Designing a nanobody against a DUF2325 domain

The surface of this target mixes charged side chains, hydrophobic side chains and polar backbone groups. A binder must cover part of it while compensating each buried polar group for the water it loses.

The target is a DUF2325 domain-containing protein from Lachnospiraceae, possibly just one domain of it. All structures and binding effects described here are calculated, not observed.

Target sequence: MSVVIVGGHDRMVSQYKKICKEHKCKVKVFTQMRADFCNQIGKPDAVILFTNTVSHKMVRCAVAEAEKNDAEIIRSHTSSQAALNKILSQICA

Starting nanobody sequence: QVQLQESGGGLVQSGGSLRLSCAASRNISSFSALGWYRQAPGNQRELVASIYWSGSTEYVDSVKGRFTISRDIAENTVYLQMNSLNPEDTAVYYCKGSKWRYTGLVDYWGKGTQVTVSS

Predicted structure:
């Protein structure tokens, strides 16, 4: 499974990647908006939105790309390791 | 838009077998769960079998050992092999897919295929 994480804290990126590896998931992590963000989302199986840390612009772009590519979209108001583990357990069940 | 289409239903004698197919218009590996439900006249729609993204399966007790759910990711298809059929299995069988969308977990349903088991 391939996932894109949108949001979270910059200092958590290595932990997010470690958790995704433990669930045998490929991951891209975007914690900040950048000019080519929308183009770099690609065609993941799922997009994980940590809504506590994202701008409206990031959300609109991530949702539009996920819907266009028929990816799953999971929102979380928290961006902890526990939150990510719970999400991955649900989509990788 | 996600579309699910069932096929393989029909009339079969008690003790017989049928294989149902559910073709998806989208990549089935993007569903958290896929499954089969059935509804007999006058009854609520009931779970028959589920297959999760991981490949784990669940069955209602009344079909365990007789029915097998499976999938072919390359063909975007989910199957229900039904063996040792009896008249109580007579129902419309529906394919269901569950997928996380921005608004939450969303269920998609096929139109159904009739299975009739004669005594």
């Amino acid at each position: 499974m391939s996932v894109v994480i949108v949001g979270g804290h910059d200092r958590m990126v290595s932990q997010y990647k470690k958790i995704c590896k433990e669930h045998k998931c490929k991951v891209k992590v975007f914690t900040q908006m950048r000019a080519d963000f929308c183009n770099q989302i690609g065609k993941p199986d799922a997009v994980i939105l940590f809504t506590n840390t994202v701008s409206h612009k990031m959300v609109r772009c991530a949702v539009a790309e996920a819907e266009k590519n028929d990816a799953e979209i999971i929102r979380s108001h928290t961006s902890s390791q526990a939150a990510l583990n719970k999400i991955l357990s649900q989509i990788c069940a | 838009q996600v579309q699910l289409q069932e096929s393989g239903g029909g009339l079969v004698q008690s003790g017989g077998s049928l294989r149902l197919s559910c073709a998806a218009s989208r990549n089935i590996s993007s569903f958290s769960a896929l499954g089969w439900y059935r509804q007999a006249p006058g009854n609520q729609r009931e779970l028959v079998a589920s297959i999760y993204w991981s490949g784990s399966t669940e069955y209602v007790d009344s079909v365990k050992g007789r029915f097998t759910i499976s999938r072919d990711i390359a063909e975007n298809t989910v199957y229900l092999q039904m063996n040792s059929l009896n008249p109580e299995d007579t129902a419309v069988y529906y394919c269901k897919g569950s997928k996380w969308r921005y608004t939450g977990l969303v269920d998609y349903w096929g139109k159904g295929t009739q299975v009739t088991v004669s005594s």

Numbering runs sequentially along each chain, without an antibody scheme. Changes are always in the nanobody, whose binding loops are CDR1, CDR2 and CDR3. Each variant is built on and compared with the template, the best design so far. The first template is the starting nanobody, which the calculation cannot place reliably on the target.

What does S54N do in CDR2, where the serine has no established partner?

Prediction: The variant scores below the template. It too lacks a reliable placement, so no contacts explain the difference.

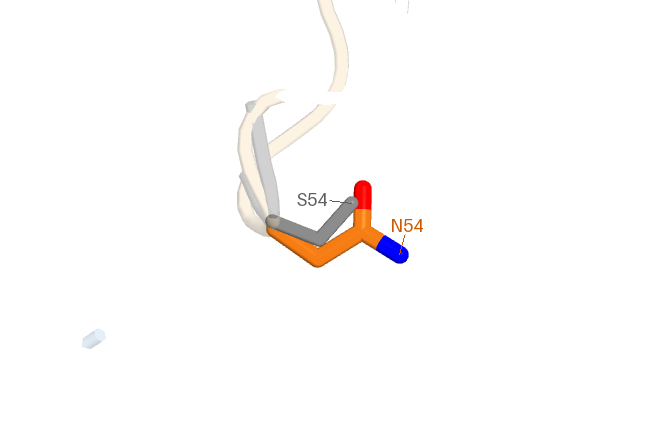
S54N, with the old binder overlaid on the new pose and no target residue near enough to draw; close-ups show old side chains in gray, new ones in orange and target residues in blue. Throughout, dashed lines are the polar contacts of just the one model drawn; some don't hold up in repeat predictions, and the text doesn't count them.

How does K99P fare in CDR3, where the lysine's contacts are likewise unknown?

Prediction: The change is disfavored, and the binding mode remains unresolved. Proline removes a charge and restricts the backbone, but either explanation would be a guess.

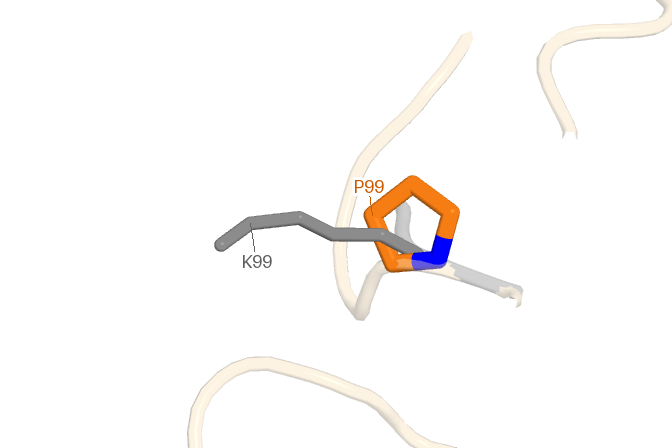
K99P, with the old binder overlaid on the new pose and no target residue within drawing range.

What if S54R replaces the unpartnered CDR2 serine?

Prediction: The change is beneficial, and a defined complex emerges. R54 hydrogen bonds to the backbone of target H23 and C92, packs against C92 and A93, and forms a backbone-to-backbone hydrogen bond with A93. Arginine's length and multiple donors probably bridge a helix and the target's chain end in a way that serine and asparagine cannot. S54R enters the template.

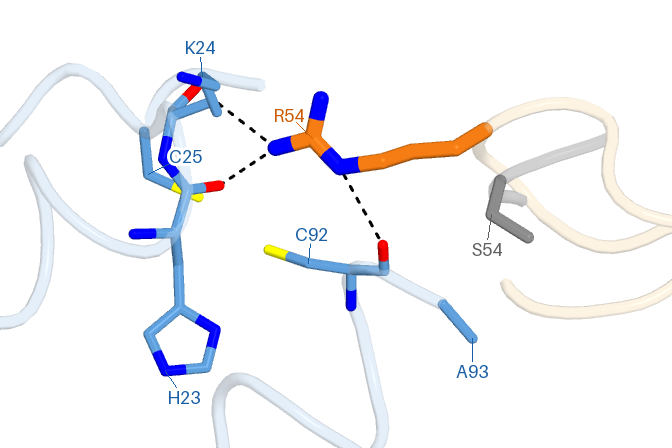
S54R beside target H23, K24, C25, C92 and A93.

What follows from Y52D in CDR2, where the tyrosine only grazes target A93?

Prediction: The variant scores far below the template and loses its defined placement. So light a contact hardly explains this. The ring may support the loop, or a negative charge may be unwelcome here.

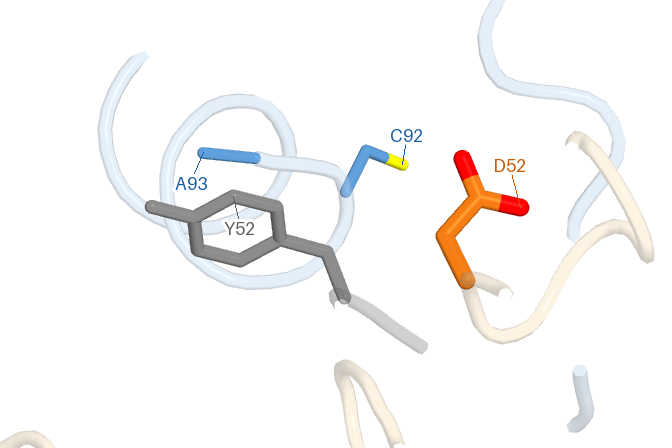
Y52D near target C92 and A93.

How does S30H affect CDR1, where the serine hydrogen bonds to and packs against target D70?

Prediction: The calculation favors it. H30 still packs against D70, but its hydrogen bond goes to that residue's backbone. The larger polar ring may fit this acidic loop more fully. S30H is carried forward.

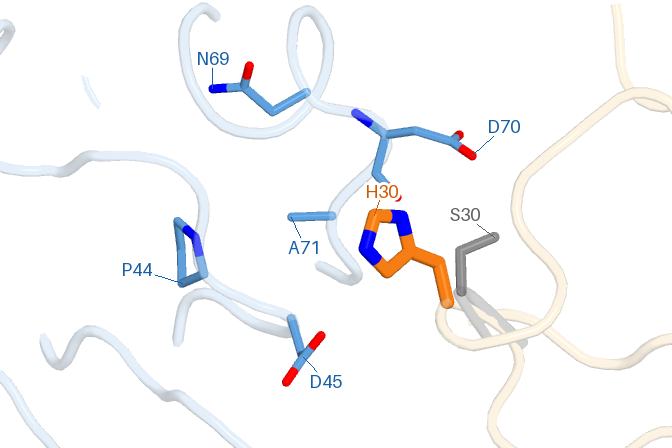
S30H among target P44, D45, N69, D70 and A71.

What comes of R26N+R54Y+K99T? R26 in CDR1 rests against target D70, and R54 bridges target H23 and the chain end. K99 packs on D70, forms a salt bridge with it and hydrogen bonds to its backbone.

Prediction: The combination is strongly deleterious, with no dependable pose. Losing the R54 and K99 interactions is a plausible cause, though no single change can be blamed.

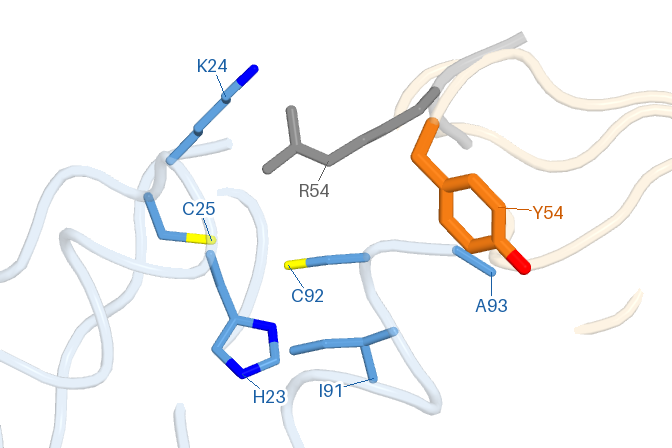
R54Y, overlaid on the template's pose, near target H23, K24, C92 and A93.

What does K99H do alone, at the lysine paired with target D70?

Prediction: It weakens binding greatly in the calculation, leaving the nanobody without a settled position. Histidine is shorter and mostly uncharged, so it probably cannot maintain the salt bridge.

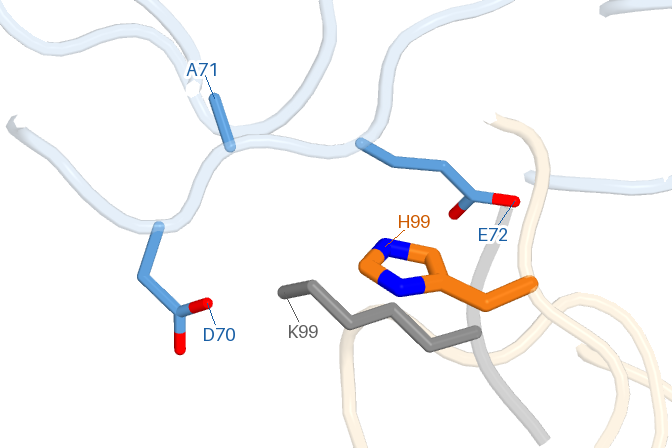
K99H beside target D70, A71 and E72.

How does F31N+W100R+Y102M fare? F31 in CDR1 brushes target E72. In CDR3, W100 packs against target E72, I74 and Q90, with its backbone hydrogen bonded to E72 and the I73 backbone. Y102 covers target L49, V63, I73 and R75, and its backbone hydrogen bonds to R75.

Prediction: The variant is heavily disfavored and cannot be placed with confidence. Removing two rings from the largely hydrophobic face of the target's strands is a likely cause, but the three effects are not separated.

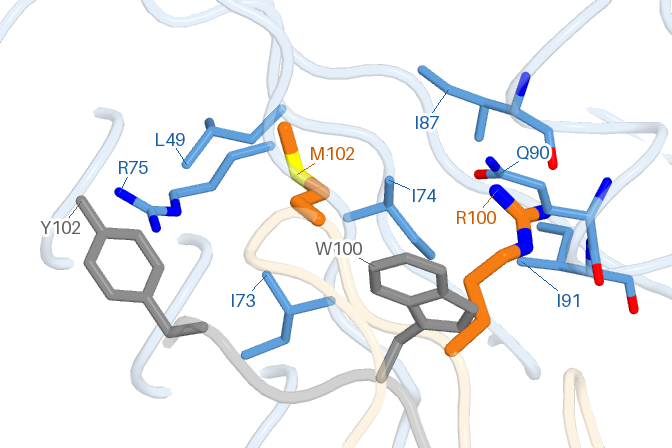
W100R and Y102M, overlaid on the template's pose, with target L49, I73, I74, R75 and Q90.

What about H30F+F31M+Y52P? H30 packs against target D70 and bonds to its backbone, F31 lightly touches target E72, and Y52 now rests on target A93.

Prediction: This scores far below the template, and the binding mode becomes uncertain. Phenylalanine cannot supply histidine's hydrogen bond and proline may distort CDR2, though neither is tested alone.

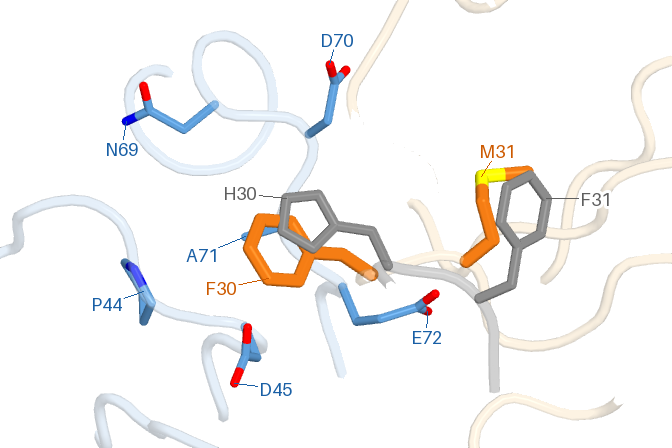
H30F and F31M near target D45, N69, D70 and E72.

Does T103V matter in CDR3, where the threonine just reaches target R75?

Prediction: The change is neutral and is not kept. Valine makes the same glancing contact with a similar shape, suggesting that the hydroxyl contributes little.

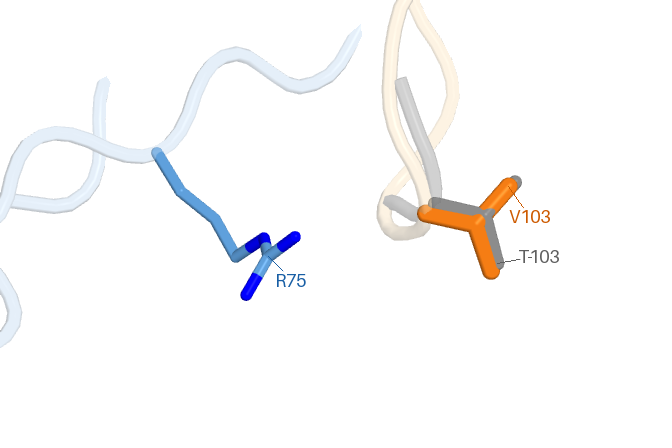
T103V next to target R75.

What is the effect of R26T+S56R+Y102R? R26 lies against target D70, S56 in CDR2 skims target A93, and Y102 covers the patch around target L49.

Prediction: The set is strongly deleterious and yields no trustworthy pose. Arginine at 102 would put a positive charge among hydrophobic residues and beside target R75, although the other changes may contribute.

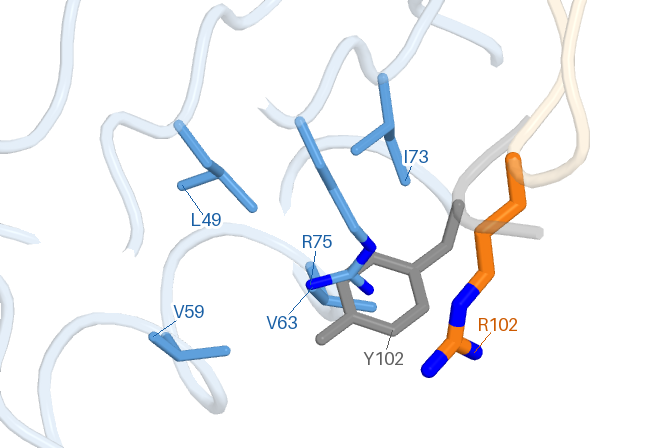
Y102R facing target L49, V59, V63, I73 and R75.

How does Y52H+R54K+Y102F compare? Y52 packs on target A93, R54 links target H23 to the chain end, and Y102 sits over target L49, V63, I73 and R75.

Prediction: The calculation strongly disfavors it and finds no reliable placement. Lysine keeps the charge but lacks arginine's broad array of donors. That could matter, but the accompanying changes prevent a firm assignment.

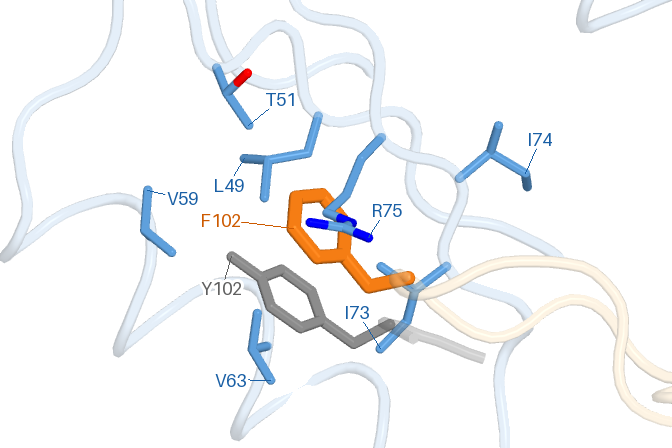
Y102F, overlaid on the template's pose, with target L49, V59, V63, I73 and R75.

What happens with Y102W alone, at the ring covering target L49, V63, I73 and R75?

Prediction: The variant scores about level with the template, so tyrosine stays. W102 gains target T51 and V59, gives up I73 and keeps the backbone hydrogen bond to R75. The patch appears to accept either ring, with gains and losses offsetting each other.

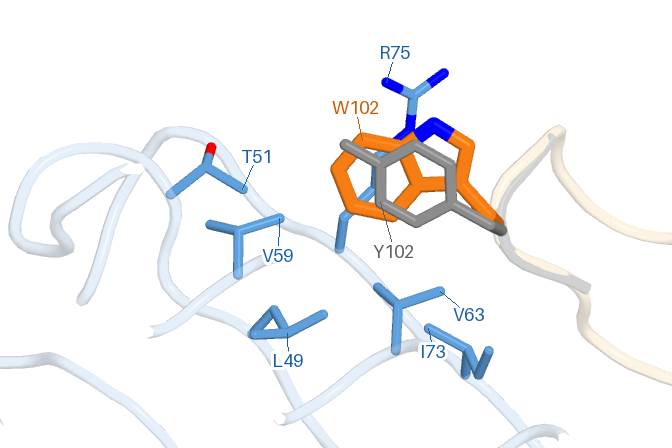
Y102W against target L49, T51, V59, V63, I73 and R75.

What does K99Y do at the salt bridge to target D70?

Prediction: It is severely deleterious, and the defined pose disappears. Tyrosine has reach and a donor but no positive charge. Together with K99H, this suggests that the site needs a flexible cation.

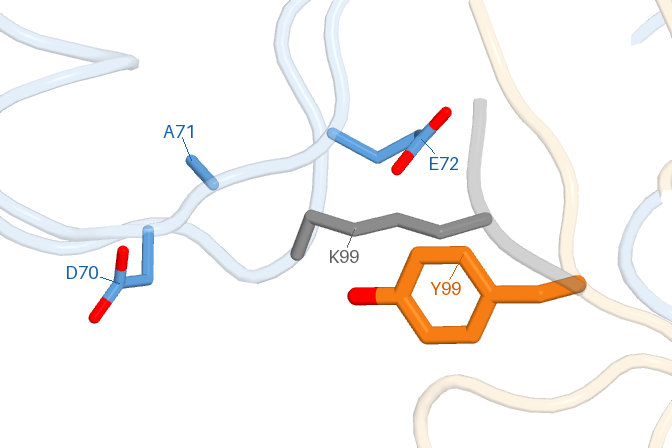
K99Y near target D70, A71 and E72.

How does R26S+Y52F+Y102F fare? R26 packs on target D70, Y52 on target A93, and Y102 on the hydrophobic patch.

Prediction: The variant scores below the template, though it retains a pose. S26 only grazes D70, while F52 still packs on A93 and F102 keeps the tyrosine's contacts and adds target V59. Reduced contact at 26 is the most visible loss, but the missing hydroxyls could also matter.

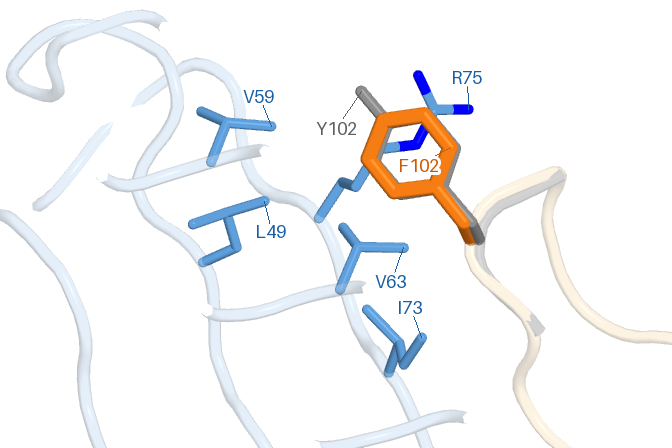
Y102F with target L49, V59, V63, I73 and R75.

What results from R26N+W53T+T103V? R26 packs against target D70, W53 in CDR2 rests on target M1, and T103 brushes target R75.

Prediction: The combination strengthens binding in the calculation, and all three changes join the template. N26 packs against D70 and hydrogen bonds to it, T53 hydrogen bonds to the backbone of target I91, and V103 still only brushes R75. Elsewhere, H30 gains packing and a hydrogen bond with target D45, while R54 gains packing on target K24 and loses its bond to the C92 backbone.

Since T103V was neutral alone, the benefit probably comes from 26, 53 or both, through better-placed polar contacts. R26N also appeared in a strongly disfavored variant, showing how companion changes can obscure a residue's role.

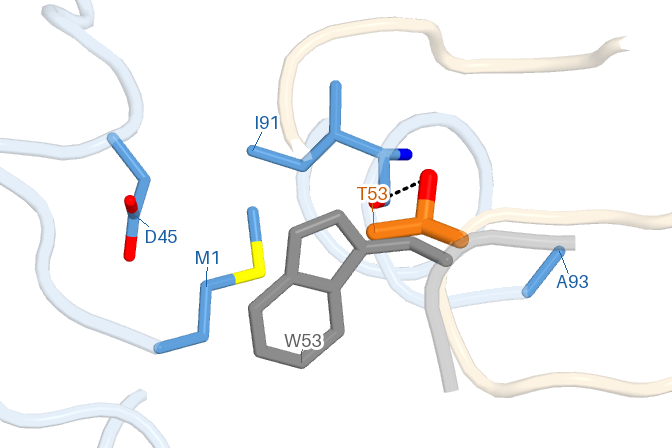
W53T among target M1, D45, I91 and A93.

What does Y52F do by itself, where the tyrosine packs on target A93?

Prediction: It is neutral, and the template keeps tyrosine. F52 maintains the packing, so the ring seems to matter more than the hydroxyl. Binder N27 gains a backbone hydrogen bond to target D70, while R54 loses its packing on target K24.

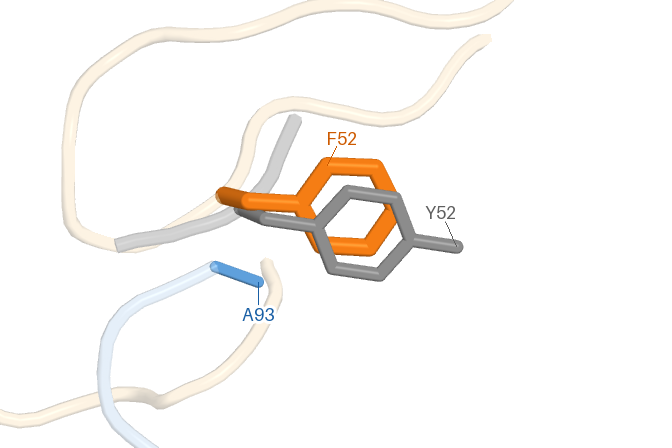
Y52F beside target A93.

The best design overall carries R26N+S30H+W53T+S54R+T103V. It scores far above the starting nanobody, although its predicted interface is only moderately confident.

Final sequence: QVQLQESGGGLVQSGGSLRLSCAASNNISHFSALGWYRQAPGNQRELVASIYTRGSTEYVDSVKGRFTISRDIAENTVYLQMNSLNPEDTAVYYCKGSKWRYVGLVDYWGKGTQVTVSS

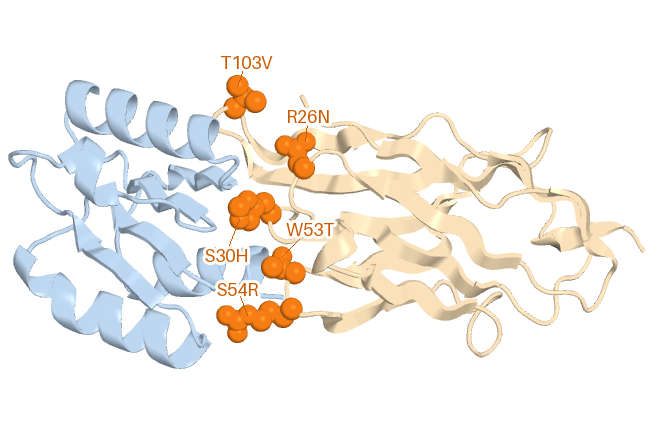
The final complex, with the target in pale blue, the nanobody in pale orange and side chains that differ from the start as orange spheres.

The predictions favor a binder that engages three regions of this target. At the acidic residues D45, D70 and E72, they favor a positive charge supported by hydrogen bonding side chains. Binder K99 forms the salt bridge to D70, N26 bonds to D70, H30 reaches both aspartates, and S32 bonds to E72.

Along the target's strands, they favor aromatic residues with an available backbone. Binder W100 packs on E72 and I74 and pairs with the I73 backbone, though it was never changed alone. Tyrosine or tryptophan at 102 covers the patch around L49, V59 and V63 and bonds through its backbone to R75.

Near the target's chain end, they favor arginine at binder position 54, which reaches the H23 and K24 backbone and packs on C92 and A93. Tyrosine or phenylalanine suits 52, and threonine at 53 offers a bond to the I91 backbone. Position 103 accepts threonine or valine. The calculations argue against replacing K99 or putting aspartate at 52 and, less directly because the evidence comes from combined changes, against giving up R54 or the rings at 100 and 102.